# Side-chain swaps in an antibody Fv modelled against LafX

Target, LafX from Aeromonadaceae: MEKRNPVSPPAENPVPPAPSAACGRAELGPIFARLLMLQQSTAQACEAGQWGWLSELDKQLKKALEELAPYRHQLNARQRDLLQRFAEQYRAQWSRVRLQAEALDSQLDQLRQQHQGTLAYDWVSQLEDEA

Starting Fv: VH: QVQLQQSGPGLVKPSGTLSLTCAVSGASSSDIYKYSWVRQSPGRGLEWIGGIFYDGDTEYSPSLKSRVTMSVDQPKNQFSLHLTSVTAADTAVYYCARSEGTFEYWGQGTLVTVSS VL: DIQLTQSPSSLSVSVGDRVTITCRASQAIITNLAWYQQKPGKAPKLLLYAASTLQSGVPSRFSGSGSGTDFTLTISSLQPEDFATYYCQHDYDLYFFGGGTKVEIK

The predicted pose of the binder on its target:
């Protein structure tokens, strides 16, 4: 029993592409663009004291990471590095929010309930452990 | 700059469905904003109806949730409101608005009258 | 639901007057409060957000203060273009508006 070789694509000049984050799942770029926008908007909202907007951004961050999670084993090294940097920046920003909120007692319970985005980033650290 | 342009009929029969559309200039597939509908009547003042994100995720006012649906036409950057089983109490000026917790950008408003 | 109660519901004032409008929340909302100006036939216009942060392009005679449950909008010296209805709105839990304060010429 012999396997037939799959039909090769035409032998064209183009250099075979290096594996990329979007290979096979070509729409990962929009998710990463959204993560960048969420990171930038979170930094701005923290500076402006927009607590309601921060709550909404945290929910959207969780949703974006959940959309990415099925592809966690298909991420390239650059994409993993980007996620690690986003997670570090996000934790730093959220630490500042928590300190500000401790002066506003009623908001402390809200921050505890709205810490979902940080918990979702924890699986990014697990990706690097699996490598 | 962001601009919101509303369209839809200004007269609806009782028990019918109110349908409005908001066309957004400048939104993209990375858009993180909520596009809301807010109505205004003499008896109720300003009332948030609900909102929708570009990805189709929705949030509705608890008082209207059973009668409201919203949708997005992503290629056209258009957000629609449907309110069913209308009565005279639903007569109002309807606005679409983009929110970041507050409503910075508003459409021009559409007076919708519920009348026989 | 967290209700917002504005007072007064209306006031008659003169150009140059200092105008103060209050908004009270039924529960603490931190600083999750915005103020809007609305003129007849127009959509509301955002004036302030986060209780006290002035929206870009809004004159400095407008100011806001407060946290928790009690909030104030102040117009330091009323101008002819400031005759309008003013609304507060919170985004602490969903979105709710105050009943409005009509500022009209004496």
């Amino acid at each position: 029993m012999e396997k037939r070789n799959p039909v090769s694509p035409p032998a064209e000049n183009p250099v075979p592409p290096a594996p990329s984050a979007a290979c096979g799942r070509a729409e990962l770029g929009p998710i990463f663009a959204r993560l960048l926008m969420l990171q930038q908007s979170t930094a701005q909202a923290c500076e402006a004291g927009q607590w309601g907007w921060l709550s909404e951004l945290d929910k959207q961050l969780k949703k974006a990471l959940e959309e990415l999670a099925p592809y966690r084993h298909q991420l390239n090294a650059r994409q993993r590095d980007l996620l690690q940097r986003f997670a570090e920046q996000y934790r730093a920003q959220w630490s500042r929010v928590r300190l500000q909120a401790e002066a506003l007692d009623s908001q402390l319970d809200q921050l505890r309930q709205q810490h979902q985005g940080t918990l979702a980033y924890d699986w990014v650290s697990q990706l690097e452990d699996e490598a | 700059q962001v601009q919101l342009q509303q369209s839809g009929p200004g007269l609806v029969k009782p028990s019918g469905t109110l349908s409005l559309t908001c066309a957004v200039s400048g939104a993209s597939s990375s858009d993180i904003y909520k596009y809301s509908w807010v109505r205004q009547s003499p008896g109720r003042g300003l009332e948030w109806i609900g909102g929708i994100f570009y990805d189709g995720d929705t949030e509705y006012s608890p008082s209207l949730k059973s009668r409201v649906t919203m949708s997005v036409d992503q290629p056209k950057n258009q957000f629609s409101l449907h309110l069913t089983s209308v009565t005279a109490a639903d007569t109002a000026v309807y606005y679409c608005a983009r929110s970041e917790g507050t409503f910075e950008y508003w459409g021009q408003g559409t007076l919708v009258t519920v009348s026989s | 639901d967290i209700q917002l109660t504005q007072s007064p519901s209306s006031l008659s004032v003169s150009v140059g007057d200092r105008v103060t409008i209050t908004c009270r929340a039924s529960q603490a909302i931190i600083t999750n409060l915005a103020w809007y100006q609305q003129k007849p036939g127009k959509a509301p216009k955002l004036l302030l957000y986060a209780a006290s942060t002035l929206q870009s392009g809004v004159p400095s005679r407008f100011s806001g203060s407060g946290s928790g449950t009690d909030f104030t909008l102040t117009i330091s010296s009323l101008q002819p273009e400031d005759f309008a209805t003013y609304y507060c709105q919170h985004d602490y839990d969903l979105y709710f508006f105050g009943g409005g304060t009509k500022v009209e010429i004496k």

The modelled site was mostly helical. The heavy chain faced target Met37, Leu38, Trp53, Glu56, Gln60 and Lys63, while the light chain met target Gln50, Trp51, Gln107 and Gln110. Numbering runs sequentially along each chain rather than following an antibody scheme.

All structures and binding outcomes were model predictions, and experiments might show otherwise. Each design was compared with its parent sequence, the best one up to that point.

## 1. Heavy-chain 100 and light-chain 91

Heavy-chain Glu100Leu was paired with light-chain Asp91Ile. The glutamate had packed against target Trp53, and the aspartate had grazed target Gly52 and Trp53. The predicted verdict was that binding worsened, so the parent sequence stayed. No reliable pose emerged, but this aromatic patch may not favor replacing both acids with hydrocarbon.

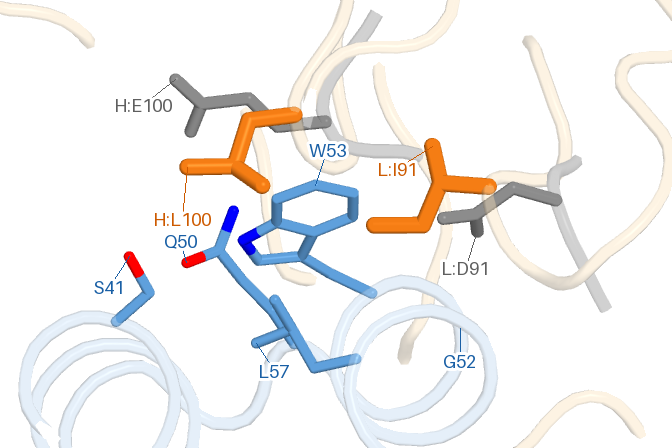
Heavy-chain Glu100Leu and light-chain Asp91Ile, overlaid on the parent pose near target Gly52 and Trp53, with old side chains gray, new ones orange and target residues blue. Dashes in these pictures mark polar contacts in a single prediction; the text goes by what most predictions agree on, which may be fewer bonds.

## 2. Both CDR1 loops

The swaps were heavy-chain Ser29Ile and Ile32Val with light-chain Ile30Gly and Asn32Asp. Heavy-chain Ser29 had lacked steady contact, while Ile32 had packed on target Met37 and Leu38 and hydrogen-bonded through its backbone to Gln60. Light-chain Ile30 and Asn32 had rested on target Trp51, the former also on Gln107.

The computed effect on binding was favorable, and this design became the parent sequence. Heavy-chain Ile29 made no steady contact, but Val32 added target Leu57 to its packing, without the Gln60 bond. Light-chain Gly30 formed a backbone hydrogen bond to target Ser106, and Asp32 kept the Trp51 packing while bonding to the backbone of target Trp51 and Gly52. Elsewhere, heavy-chain Tyr54 gained target Arg34 and heavy-chain Tyr33 lost target Trp53. A carboxylate accepts backbone hydrogen bonds well, and valine may have nestled better against the helices, though no swap was isolated.

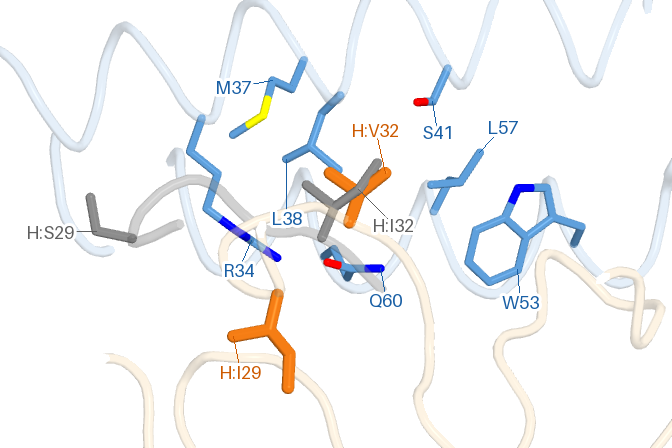
Heavy-chain Ile32Val and Ser29Ile with target Met37, Leu38, Leu57 and Gln60.

## 3. Heavy-chain 33, 53 and 55 and light-chain 91

Heavy-chain Tyr33Arg, Phe53Glu and Asp55Asn accompanied light-chain Asp91Asn. Heavy-chain Phe53 had packed on target Gln60, and Asp55 had formed a salt bridge with target Lys63; the other two had brushed target Trp53. This design was predicted to bind far more loosely and was dropped. Its pose was uncertain. Asparagine cannot sustain a salt bridge, and the new glutamate may have been repelled by target Glu56.

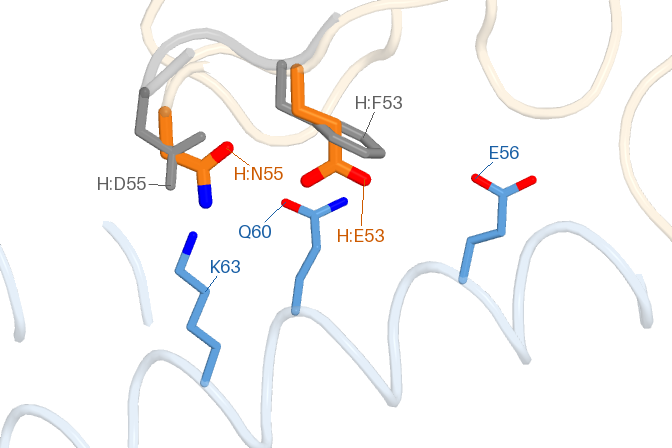
Heavy-chain Phe53Glu and Asp55Asn on the parent pose, with target Glu56, Gln60 and Lys63.

## 4. Heavy-chain 54 and 55

Heavy-chain Tyr54Lys and Asp55Glu altered the packing partner of target Arg34 and a salt-bridge partner of target Lys63, respectively. In the model, binding worsened sharply, and the parent sequence stood. No dependable placement was found. Lysine probably put like charge beside the arginine, and the longer acid may have misaligned the bridge.

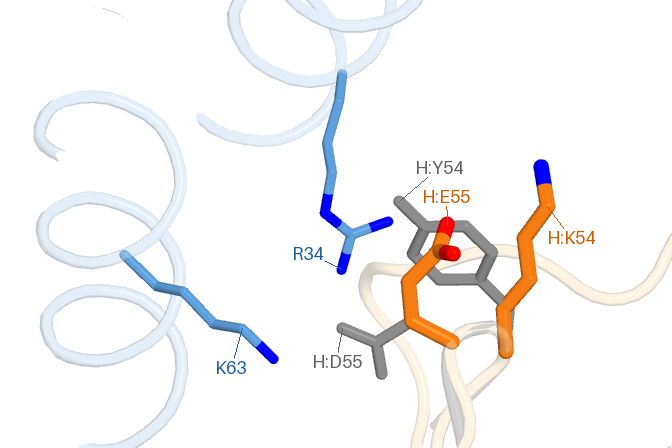
Heavy-chain Tyr54Lys and Asp55Glu on the parent pose, with target Arg34 and Lys63.

## 5. Heavy-chain 32 and 103 and light-chain 30 and 32

Heavy-chain Val32Ile and Phe103Asp joined light-chain Gly30Tyr and Asp32Asn. Heavy-chain Val32 had covered target Met37, Leu38 and Leu57, while Phe103 had no steady contact. Light-chain Gly30 had bonded to target Ser106, and Asp32 to the Trp51–Gly52 backbone. The predicted effect was strongly detrimental, and the swaps were discarded. The complex was not confidently placed. Besides undoing two earlier swaps, the design put charge at heavy-chain 103, which may normally support the Fv core.

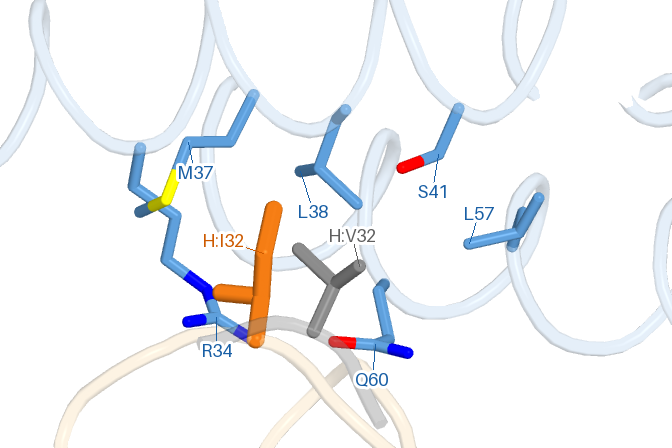
Heavy-chain Val32Ile on the parent pose, with target Met37, Leu38 and Leu57.

## 6. Heavy-chain 30, 34, 53 and 54

This design carried heavy-chain Ser30Asn, Lys34Val, Phe53Leu and Tyr54Phe. In order, the old residues had skimmed target Met37, formed a salt bridge with Glu56, packed on Gln60 and packed on Arg34. Binding was expected to be much looser than with the parent sequence, which was retained. No trustworthy pose was available, but losing the lysine's charge pairing was a plausible cost.

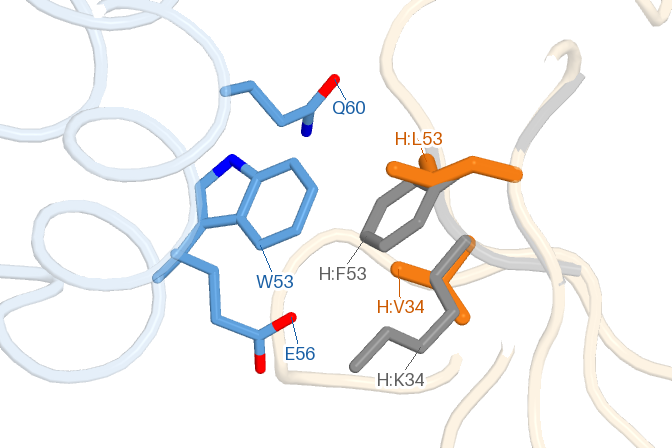
Heavy-chain Phe53Leu and Lys34Val on the parent pose, with target Glu56 and Gln60.

## 7. Light-chain 31 and 32

Light-chain Thr31Asp and Asp32His moved an acid one position along the loop. The threonine had lightly touched target Gly49, Trp51 and Gln107, and the aspartate had engaged target Trp51 and Gly52. The modelled verdict was much worse binding, and neither swap was kept. The pose was unresolved. Histidine may have fitted the target backbone poorly, with the displaced acid unable to compensate.

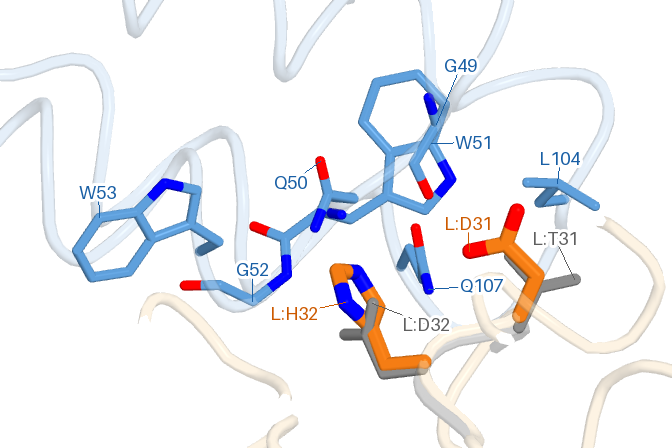
Light-chain Thr31Asp and Asp32His on the parent pose, with target Trp51, Gly52 and Gln107.

## 8. Heavy-chain 59 and light-chain 92

Heavy-chain Glu59Asp shortened an acid lying near target Glu56. Light-chain Tyr92Phe altered a residue that had packed on target Gln110 and bonded to it through the backbone. The predicted effect on binding was favorable, and both swaps were carried forward. Heavy-chain Asp59 remained near the like charge, and light-chain Phe92 had no steady contact. The shorter acid may have eased repulsion, but the contacts did not explain the gain.

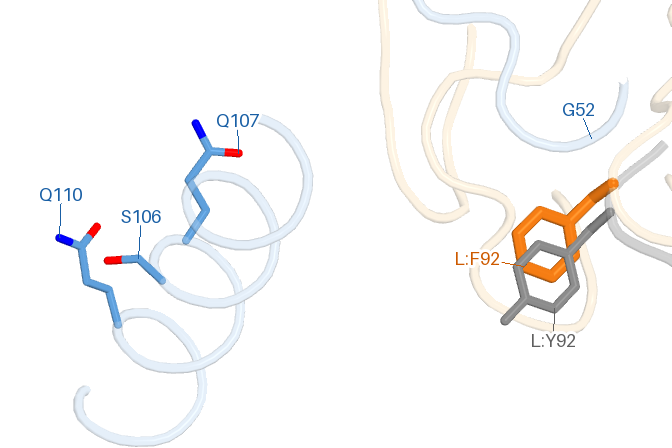
Light-chain Tyr92Phe with target Ser106, Gln107 and Gln110.

## 9. Heavy-chain 30 and 99–101

The heavy-chain swaps were Ser30Val, Ser99His, Glu100Asp and Gly101Asn. Ser30 had grazed target Arg34, and Ser99 and Gly101 target Trp53. Glu100 had packed on that tryptophan and made a backbone hydrogen bond to target Gln50.

The design was computed to bind far more loosely and was set aside. Heavy-chain Asp100 and Asn101 each engaged target Gln50 and Trp53, while Val30 and His99 made only glancing contact. However, the pose shifted, and light-chain Asp32 and Tyr49 lost their packing on target Trp51 and Gln50. The rebuilt loop apparently gained contacts at the light chain's expense.

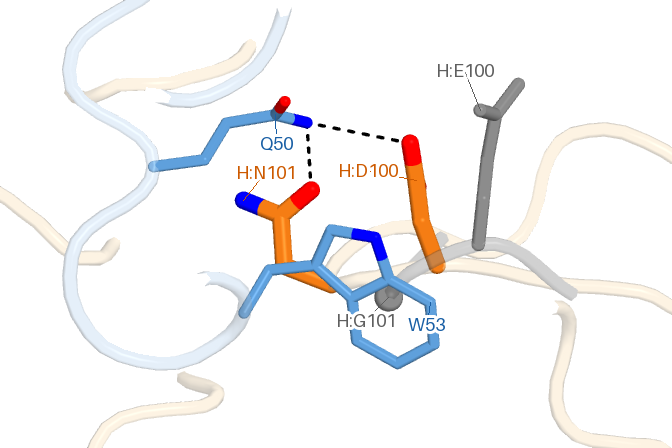
Heavy-chain Glu100Asp and Gly101Asn with target Gln50 and Trp53.

## 10. Heavy-chain 30 and light-chain 91

Heavy-chain Ser30Arg and light-chain Asp91Met replaced residues that had lightly touched target Arg34 and target Gly52 and Trp53, respectively. Predicted binding worsened greatly, leaving the parent sequence in place. The arginine formed a salt bridge with target Glu67, heavy-chain Asp57 gained packing on target Lys63, and the methionine stayed marginal. The pose moved, costing heavy-chain Glu100 its bond to target Gln50 and the light chain its packing on Gln50 and Trp51. Those losses probably outweighed the new bridge.

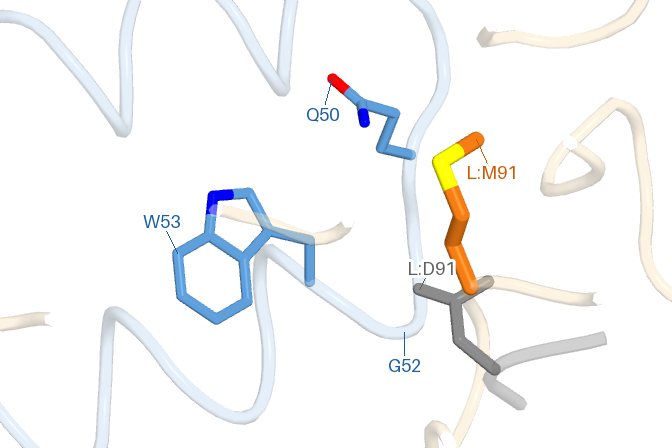
Light-chain Asp91Met with target Gln50, Gly52 and Trp53.

## 11. Heavy-chain 53 and light-chain 92

Heavy-chain Phe53Leu came with light-chain Phe92Tyr. The heavy-chain ring had packed on target Gln60, whereas the light-chain ring had no steady partner. The modelled effect was favorable, making this the parent sequence. The leucine kept the Gln60 packing, the restored tyrosine made no steady contact, and heavy-chain Asp55 now lay near the like charge of target Glu67. These contacts left the gain unexplained, but suggested that Phe53Leu had not by itself caused the loss in design 6.

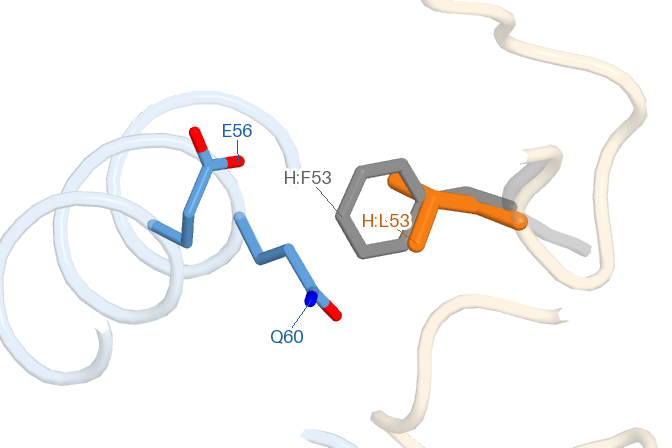
Heavy-chain Phe53Leu with target Glu56 and Gln60.

## 12. Heavy-chain 100 and 101

Heavy-chain Glu100Arg and Gly101Glu were combined. The old glutamate had engaged target Gln50 and Trp53, and the glycine had just reached Trp53. Far looser binding was predicted, and the design was not retained. No convincing pose formed. Charge reversal or the loss of glycine's flexibility may have disturbed the loop.

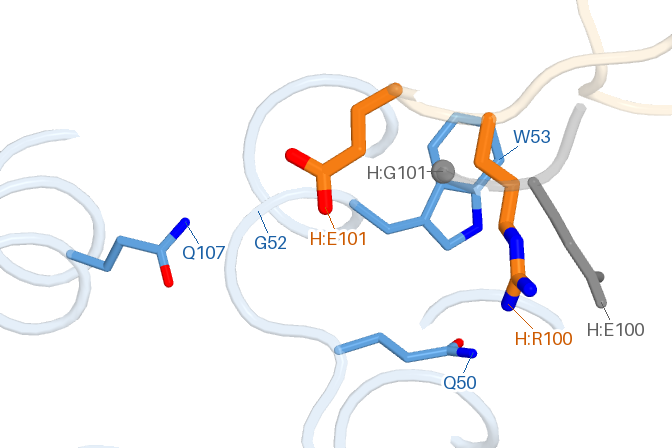
Heavy-chain Glu100Arg and Gly101Glu with target Gln50 and Trp53.

## 13. Heavy-chain 101 and light-chain 49

Heavy-chain Gly101Leu enlarged a residue skirting target Trp53, while light-chain Tyr49Gln replaced a framework ring packed on target Gln50. The computed verdict was much worse binding, so the parent sequence remained. The placement was unreliable. Crowding by leucine and loss of the flat aromatic surface were both possible causes.

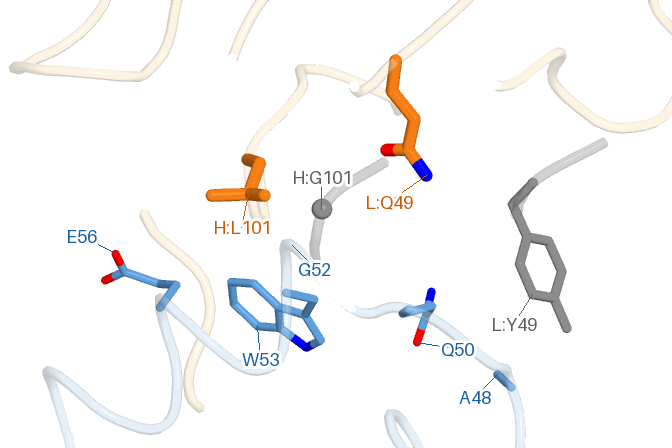
Heavy-chain Gly101Leu and light-chain Tyr49Gln with target Gln50 and Trp53.

## 14. Heavy-chain 101 and light-chain 92

Heavy-chain Gly101Lys was paired with light-chain Tyr92Pro. The glycine had bordered target Trp53, and the tyrosine had lacked steady contact. The expected effect on binding was severely detrimental, and both were dropped. No firm pose resulted. Each swap restricted backbone freedom and may have reshaped its CDR3 loop.

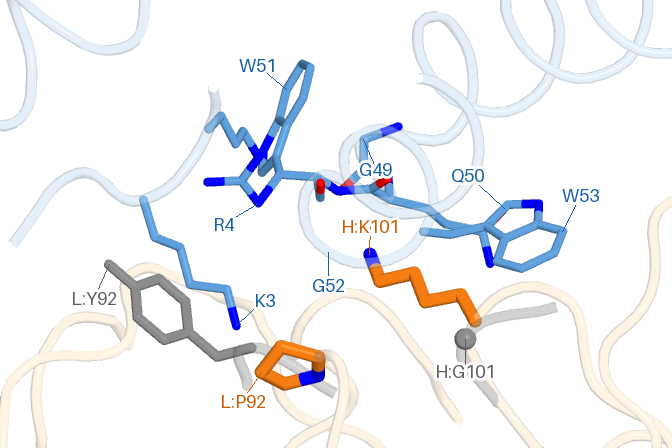
Heavy-chain Gly101Lys and light-chain Tyr92Pro on the parent pose, with target Gln50, Trp51 and Trp53.

## 15. Heavy-chain 101 and light-chain 28

Heavy-chain Gly101Phe, at the edge of target Trp53, accompanied light-chain Ala28Val, at a position without steady contact. The model indicated far looser binding, and the parent sequence held. The phenylalanine packed on target Gln50 and Trp53, and the valine on target Gln107. Yet the pose shifted: heavy-chain Tyr33 lost packing it had regained on target Trp53, and heavy-chain Glu100 lost its bond to target Gln50. Added bulk probably displaced established contacts.

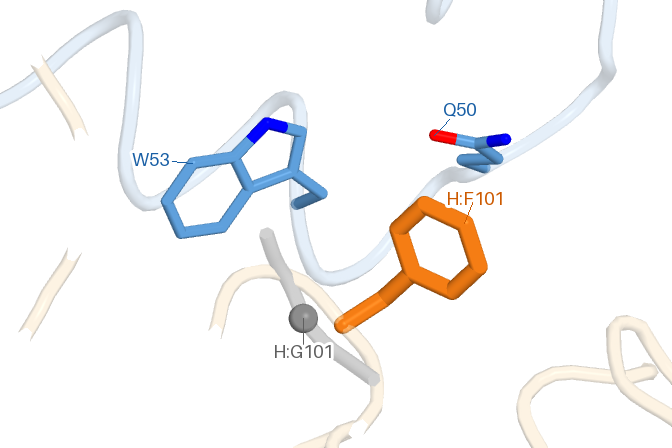
Heavy-chain Gly101Phe with target Gln50 and Trp53.

## 16. Heavy-chain 30 and 53

The heavy-chain swaps were Ser30Tyr and Leu53Ser. The serine's backbone had bonded to target Arg34, and the leucine had packed on target Gln60. Predicted binding worsened, and neither was adopted. The new tyrosine packed on target Pro30 and Met37 and bonded to the Pro30 backbone, while heavy-chain Lys34 gained packing on target Glu56. However, the new serine had no steady contact, and heavy-chain Tyr54 lost a hydrogen bond to target Arg34. Serine was probably too small to cover Gln60.

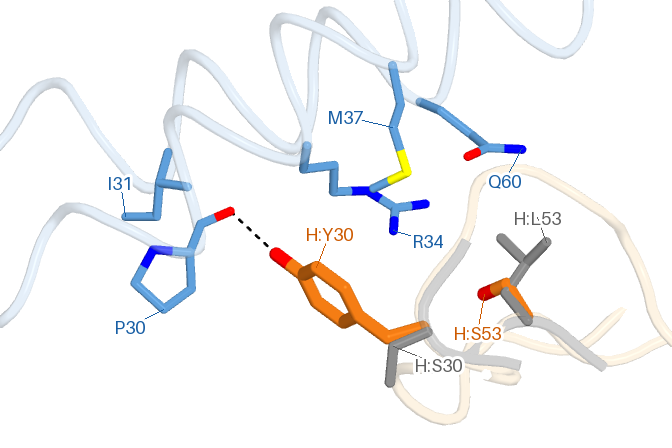
Heavy-chain Ser30Tyr and Leu53Ser with target Pro30, Arg34, Met37 and Gln60.

## 17. Light-chain 92 and 93

Light-chain Tyr92Asp and Asp93Asn changed two residues without steady target contact. The computed effect was detrimental, and the parent sequence was kept. Only the asparagine reached the target, grazing Glu56 and Lys59. Heavy-chain Tyr33 lost its packing on target Trp53, and light-chain Asp91 lost a hydrogen bond to that residue's backbone. The swaps may therefore have acted indirectly, through loop shape.

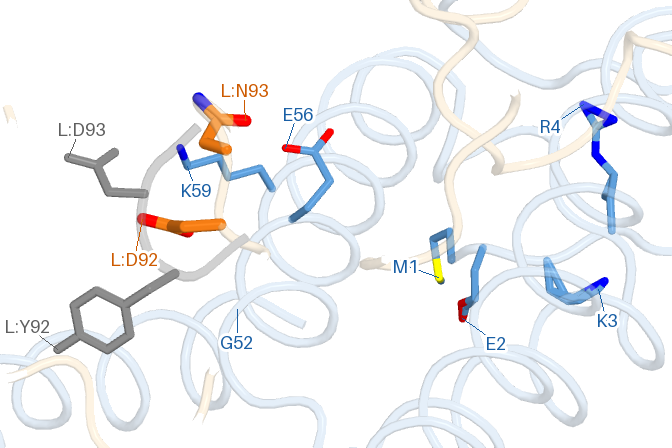
Light-chain Tyr92Asp and Asp93Asn with target Gly52, Glu56 and Lys59.

## Final sequence

Design 11 was the best overall, with a confidently modelled interface and predicted binding far better than the starting Fv's. It carried heavy-chain Ser29Ile, Ile32Val, Phe53Leu and Glu59Asp, and light-chain Ile30Gly and Asn32Asp.

Final Fv: VH: QVQLQQSGPGLVKPSGTLSLTCAVSGASISDVYKYSWVRQSPGRGLEWIGGILYDGDTDYSPSLKSRVTMSVDQPKNQFSLHLTSVTAADTAVYYCARSEGTFEYWGQGTLVTVSS VL: DIQLTQSPSSLSVSVGDRVTITCRASQAIGTDLAWYQQKPGKAPKLLLYAASTLQSGVPSRFSGSGSGTDFTLTISSLQPEDFATYYCQHDYDLYFFGGGTKVEIK

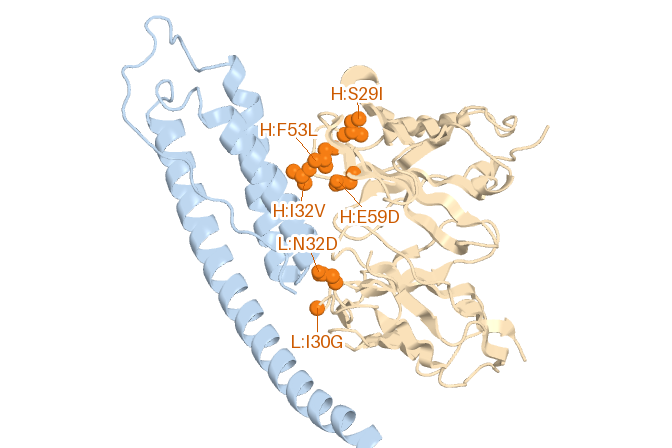
The final complex, with the target pale blue, the Fv pale orange and side chains differing from the start as orange spheres.

## What the predictions favored

Along the target helices, the predictions favored compact hydrophobic side chains: heavy-chain Val32 on Met37, Leu38 and Leu57, and heavy-chain Leu53 on Gln60. Complementary charges flanked them, with heavy-chain Lys34 facing target Glu56 and heavy-chain Asp55 and Asp57 facing target Lys63. Target Arg34 took packing and a hydrogen bond from heavy-chain Tyr54, plus backbone bonds from heavy-chain Ser30 and Asp31.

Around target Gln50–Trp53, the predictions favored aromatic packing from heavy-chain Tyr33 and light-chain Tyr49, heavy-chain Glu100 against Trp53, and short acids at light-chain 32 and 91 to accept target backbone hydrogen bonds.

They disfavored enlarging heavy-chain Ser30 or Gly101, replacing light-chain Asp91, removing the salt bridges, and gaining contacts by shifting the pose away from target Gln50 and Trp51. Because every design combined swaps, these preferences remained inferences about individual positions.